# Changing a nanobody against ribosomal protein L17

The target is 50S ribosomal protein L17 from the Microgenomates group.

Target sequence: MRHNIYGKHLGRTKNERTSLFKSLIGSLILHGSITTTQTKAKAIKGLTDKIITQAKNKQSFSSSFLTQKKVTDKLFNEVVPSLEKRKSGFTSIVKMGPRKGDNSMMVKMKLLMEEKKAKSKKKI

Starting nanobody, numbered sequentially like the target: DVQLQASGGGSVQAGGSLRLSCVASQNISSKYNMGWYRQVPGSQRERVALIGRKGISYAGSVEGRFTISRDNAKNSIYLQMNNLKPEDSAVYYCRARSYNMYWGQGTQVTVSS

This is the structural model for those sequences.
Amino acid sequence: MRHNIYGKHLGRTKNERTSLFKSLIGSLILHGSITTTQTKAKAIKGLTDKIITQAKNKQSFSSSFLTQKKVTDKLFNEVVPSLEKRKSGFTSIVKMGPRKGDNSMMVKMKLLMEEKKAKSKKKI
Amino acid sequence: DVQLQASGGGSVQAGGSLRLSCVASQNISSKYNMGWYRQVPGSQRERVALIGRKGISYAGSVEGRFTISRDNAKNSIYLQMNNLKPEDSAVYYCRARSYNMYWGQGTQVTVSS
């Protein structure tokens, strides 16, 4: 019910865009993956890379998109260590197909964290 | 600002143990992701162990041999290092990370063959 045919354009203001990006980036960091539109995933990809690069390398960390302690704690304690070998390209985006309604291309965006392999069978 | 004082380094034979301590100037348990890093001359500092609000992580090279712990009453973290190898020889640094990153002075660990 967000669209209104007689109303004003539902374009995003700067504050609305910042709030959207905080939510998307926060969810990506907290959960390791998000499902969203291709347009939104592309919009946050560079921002996410910059945030992770700062967290890995800079003595002072600052981001307008990460204000919650739980997100920052996840970033420094789990995400950065899992990405320690990578210098760039910390995410992948995989198309999932258009969604019903507006046919927006949906994607799954993942942090390329080093995952433990499925345990190989132990020799005995 | 957080001030960090690391201690407990020394010389030990391979297979031996050492326990590092890091004392902070203020309560660290709820605000900072704490950890140990190490550095060999000519190389970058590398992560050894991290302890945060929700978890602990180790570098793969030390997992199973090193144990990080925290004593909130003493504003301290520790690194128990068992089964030490010559490759573990380095200067060990304590770190507190939030939006700012604070380092302690290093403590030397030397493991002889």

Every structure and binding outcome here is a computational prediction, not a measurement.

## S98D

The starting nanobody has no reliable modelled pose, so S98 in CDR3 has no known partner. Is S98D beneficial, detrimental or neutral?

Prediction: Detrimental. The pose remains unresolved, leaving no contacts to explain why.

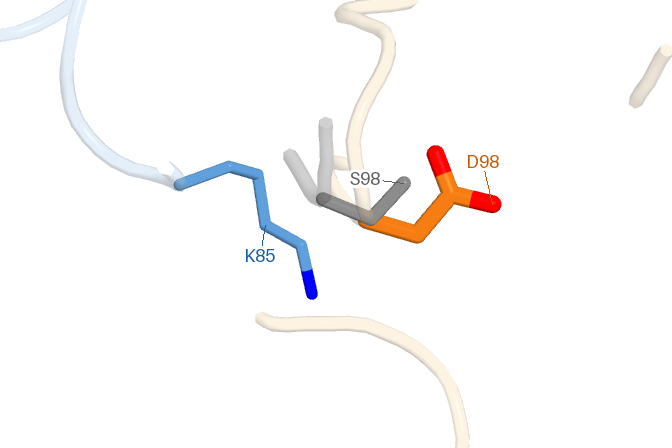
S98D near target K85, with the old binder overlaid on the new pose, the old side chain gray, the new one orange and target residues blue. Each close-up shows one of several predicted models, with close polar atoms joined by dashes; the discussion ignores those that don't recur across predictions.

## R97V and S98Y

Again from the start, CDR3 trades a charge and a small hydroxyl for valine and tyrosine. Is this variant an improvement or a regression?

Prediction: A regression. The greasier loop finds no dependable pose, and neither change can be singled out.

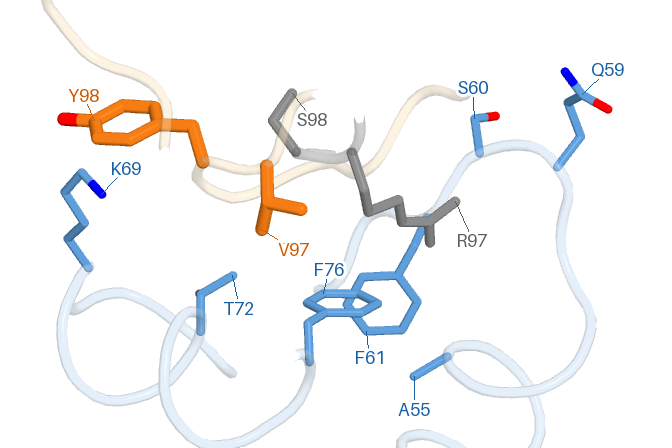
R97V and S98Y with target residues including Q59, F61 and F76.

## K54V and G55A

These CDR2 residues also lack established contacts. Do K54V and G55A improve, impair or maintain binding?

Prediction: They likely improve it, and this variant becomes the running best. A pose emerges with A55 against target P81 and V54 grazing target E78 and K119. Alanine may supply a small nonpolar contact while stiffening the loop, and losing lysine may help against a basic target.

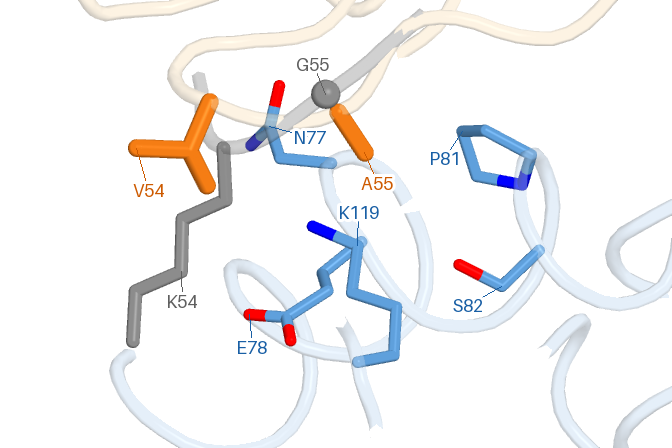
K54V and G55A near target E78, P81 and K119, with the old binder overlaid on the new pose.

## Y32T

Y32 in CDR1 only brushes target N77. Would the smaller threonine be a step backward?

Prediction: Yes, binding worsens sharply, and the pose becomes uncertain. So light a contact does not explain the loss; the ring may support the loops in this version of the binder.

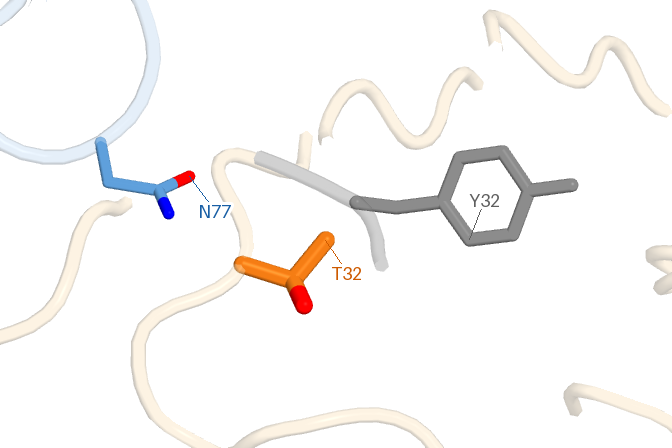
Y32T beside target N77.

## S98D with V54 and A55

In the running best, S98 lightly touches target F76. Is aspartate here beneficial, detrimental or neutral?

Prediction: Neutral, and the change is not kept. D98 still skims F76. Binder R97 gains hydrogen bonds to the target backbone at A55 and Q59, while binder Y99 loses its packing on target F61, so the effects may cancel.

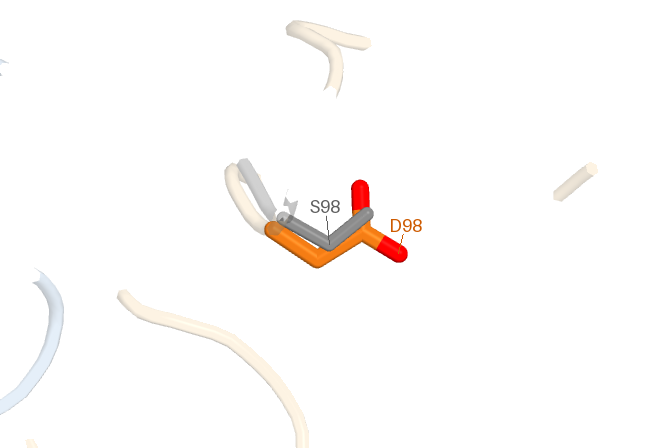
S98D, with no target residue close enough to draw.

## L50R and G52R

In CDR2, L50 grazes target V80 and P81, and G52 grazes target N77. Are arginines at both positions an improvement or a regression?

Prediction: A large regression, with no trustworthy pose. Long, charged side chains probably suit neither the nonpolar patch nor the space a glycine occupied, though either change could dominate.

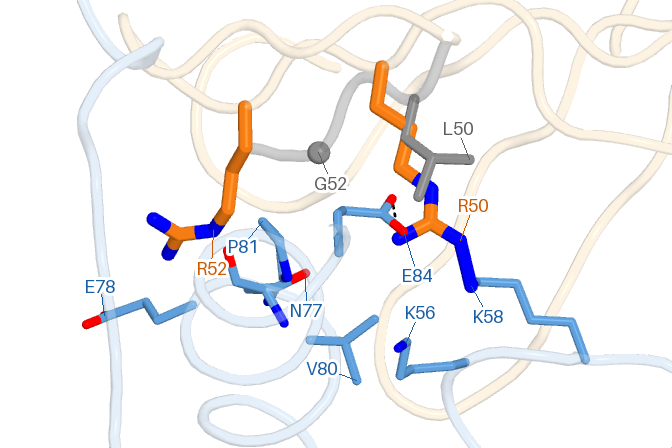
L50R and G52R with target residues including N77, V80 and P81.

## N33L and A59E

N33 in CDR1 rests on target F76 and hydrogen-bonds to its backbone, while A59 in CDR2 brushes target E84. Do N33L and A59E improve, impair or maintain binding?

Prediction: They likely maintain it, and the running best stands. L33 gives up the hydrogen bond but lies against target F76, V80 and P81, perhaps an even trade. E59 finds no steady partner, and binder R97 bonds to the backbone of target Q59.

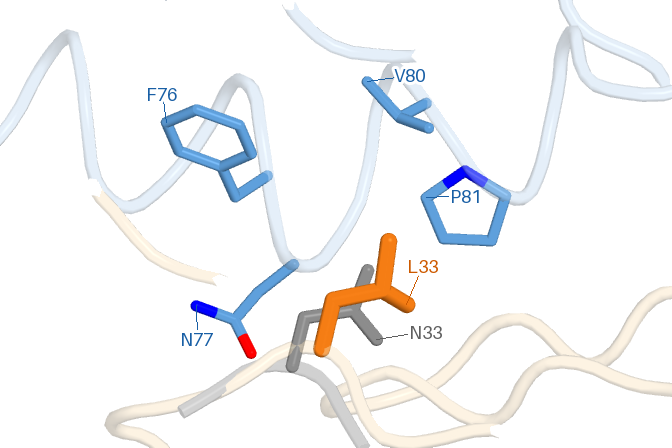
N33L with target F76, N77, V80 and P81.

## V54F

V54 in CDR2 makes glancing contact with target E78 and K119. Would phenylalanine be a step backward?

Prediction: Yes, binding worsens, and the pose is no longer reliable. A large ring may fit poorly at this charged edge.

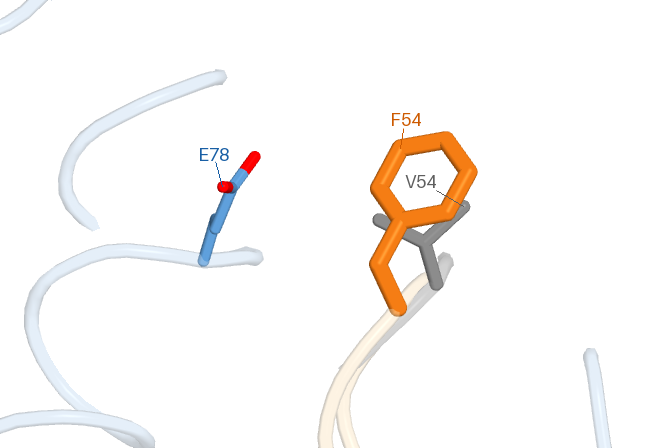
V54F beside target E78.

## L50I and R53K

In CDR2, L50 skims target V80 and P81, and R53 leans on target N77. Are these conservative changes beneficial, detrimental or neutral?

Prediction: Beneficial, and both carry forward. I50 settles against target P81 and E84. K53 lies along target N77 and E78, its backbone bonding to the backbone and side chain of N77. The backbones of binder S29 and S30 also reach N77, and binder N33 meets P81. Together the changes seem to seat the loops more closely on this helix.

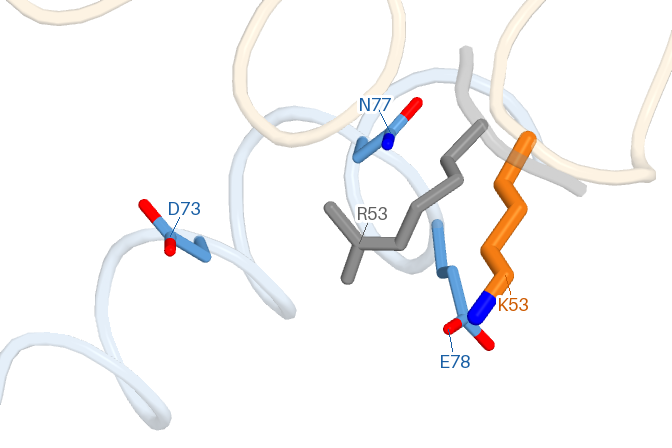
R53K with target D73, N77 and E78.

## K53R and N100P

K53 in CDR2 holds target N77 and E78, while N100 in CDR3 hydrogen-bonds to target S60. Is the variant with K53R and N100P an improvement or a regression?

Prediction: A large regression, without a credible pose. Arginine at 53 has already been compatible with a pose, so suspicion falls on proline, which lacks a polar side chain and constrains the backbone. The variant does not isolate it, however.

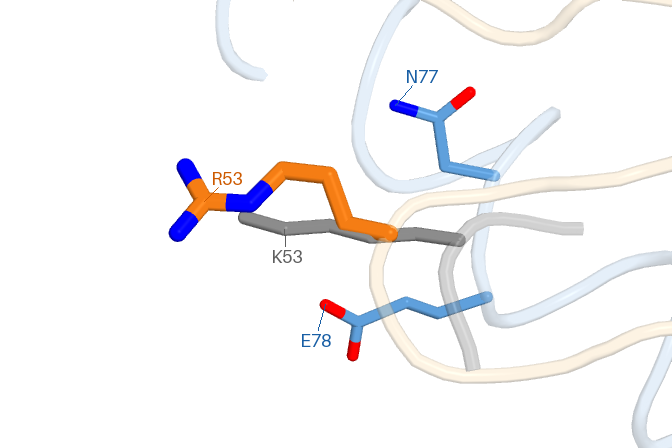
K53R beside target N77 and E78.

## S98D with I50 and K53

S98 in CDR3 still just reaches target F76. Does aspartate improve, impair or maintain binding now?

Prediction: It likely impairs it. D98 keeps that faint contact, and binder R97 gains a bond to the backbone of target Q59. However, binder S29 and K53 lose bonds to target N77, and binder N33 leaves target P81. The cost seems indirect, and aspartate has helped in no background.

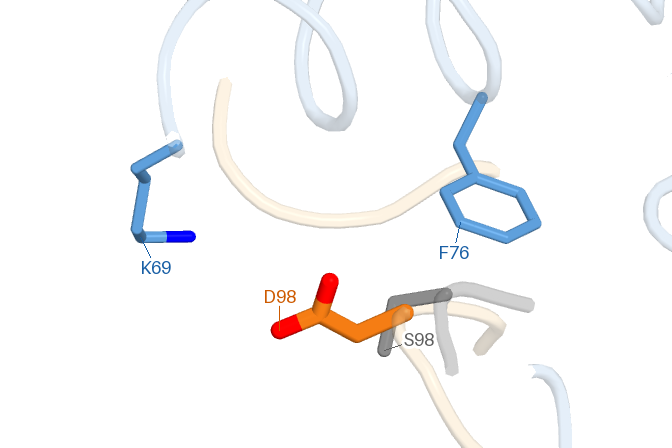
S98D near target K69 and F76.

## G52S and Y99W

G52 in CDR2 brushes target N77 and P81. Y99 in CDR3 pairs backbones with target F61, packs against F61 and T72, and hydrogen-bonds to T72. Would G52S and Y99W be a step backward?

Prediction: Yes, binding worsens greatly. W99 keeps the packing and backbone pairing but loses the T72 bond. S52 bonds to the backbone of N77, yet binder S29 and S30 release N77 and binder N33 leaves P81. Crowding at 52, the missing tyrosine hydroxyl, or both may be responsible.

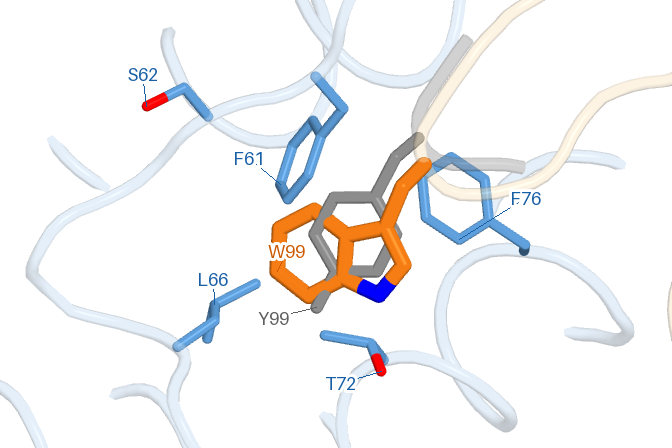
Y99W with target residues including F61, T72 and F76.

## K53S and N100D

K53 in CDR2 lies along target N77 and E78, and N100 in CDR3 bonds to target S60. Are K53S and N100D beneficial, detrimental or neutral?

Prediction: Detrimental. D100 preserves the S60 bond, but S53 retains only the backbone pairing with N77. Binder S29, N33 and A55 also lose contacts along that helix. Serine is probably too short to replace lysine's packing, although aspartate's charge may contribute.

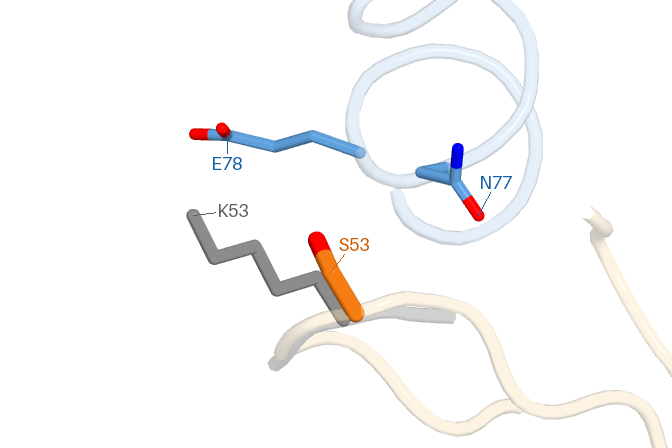
K53S beside target N77 and E78.

## Y32T with I50 and K53

Y32 in CDR1 again only grazes target N77. Is threonine an improvement or a regression in this background?

Prediction: A large improvement, giving a new running best. T32 itself still hardly meets N77. The backbone of binder N33 now bonds to N77, replacing bonds from binder S29, S30 and K53. Binder Y99 gains packing on target F76, and binder M101 on target K58.

The same change was strongly unfavorable before L50I and R53K. Perhaps, once CDR2 is well seated, removing the ring lets the other loops settle closer.

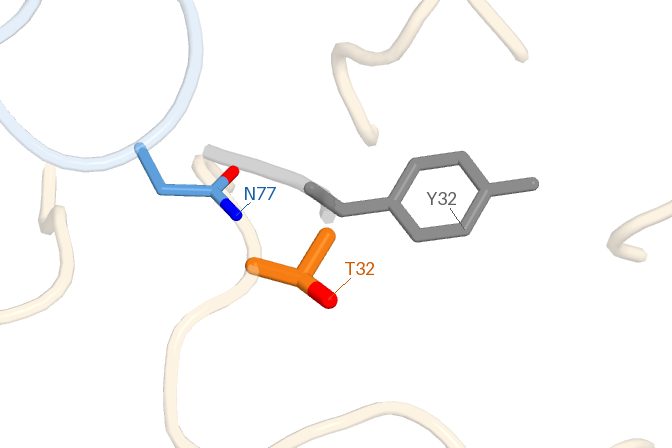
Y32T next to target N77.

## Y99M and M101L

In CDR3, Y99 packs against target F61, T72 and F76 and bonds to T72. M101 spans target N57, K58 and Q59. Do Y99M and M101L improve, impair or maintain binding?

Prediction: They likely impair it. Both positions keep their backbone bonds, but M99 loses the T72 bond and L101 packs only on Q59. Binder R95 gains a salt bridge to target E84, while binder E63 loses its bridge to target K85, and binder N33 and R47 also lose contacts. Tyrosine's hydroxyl and methionine's reach may both matter.

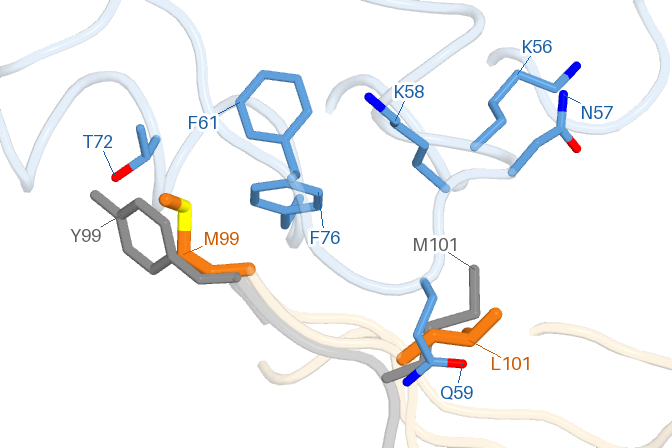
Y99M and M101L with target residues including N57, K58, Q59, F61 and T72.

## I50F and S98R

I50 in CDR2 sits against target P81 and E84, and S98 in CDR3 skims target F76. Would I50F and S98R be a step backward?

Prediction: Yes, binding worsens severely. R98 forms a salt bridge with target D73, packs on F76 and bonds to target N77, but the pose shifts. F50 keeps only P81, binder N33 and K53 lose their bonds to N77, and binder K31 approaches the like-charged target K69. The added bulk apparently buys new contacts at the expense of established ones.

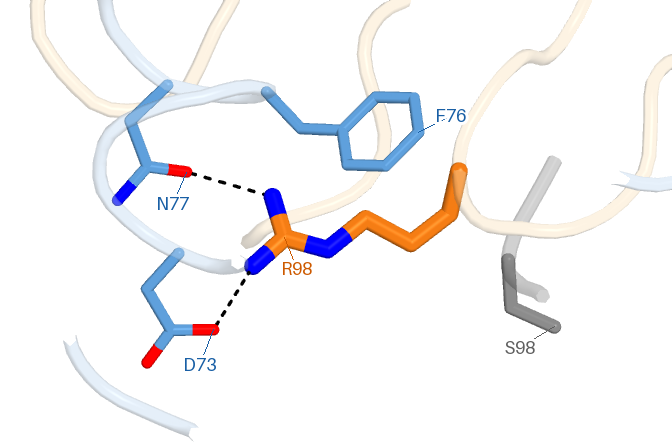
S98R with target D73, F76 and N77.

## What this target wants

The best design overall carries Y32T, L50I, R53K, K54V and G55A. It is predicted to bind far better than the start, with a confidently modelled interface.

Final sequence: DVQLQASGGGSVQAGGSLRLSCVASQNISSKTNMGWYRQVPGSQRERVAIIGKVAISYAGSVEGRFTISRDNAKNSIYLQMNNLKPEDSAVYYCRARSYNMYWGQGTQVTVSS

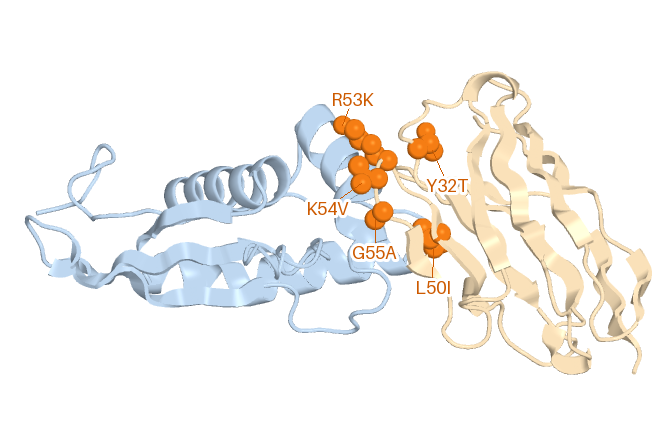
The final complex, with the target pale blue, the binder pale orange and the changed side chains as orange spheres.

Along the target's helical stretch from F76 to S82, the predictions favor compact nonpolar side chains, with binder I50 and A55 against P81. They also favor lysine at 53, which pairs backbones with N77 and forms a salt bridge with E78. Binder N33 bonds to F76 and N77, though leucine appears tolerable in an earlier background. Threonine at 32 is favored only with I50 and K53 in place.

Around the target's K58 to F61 loop, the predictions favor backbone pairing through CDR3. Binder Y99 offers a ring to target F61 and F76 and a hydroxyl to T72, N100 a polar group to S60, and M101 a flexible chain across N57 to Q59. Binder R97 and W103 add hydrogen bonds to this loop, while framework R47 and E63 complement the charges of target E84 and K85.

The predictions disfavor a ring at binder position 54 and aspartate at 98. Less certainly, because the changes came in pairs, they argue against bulk at 50 or 98, replacing G52 or Y99, shortening K53, and proline at 100.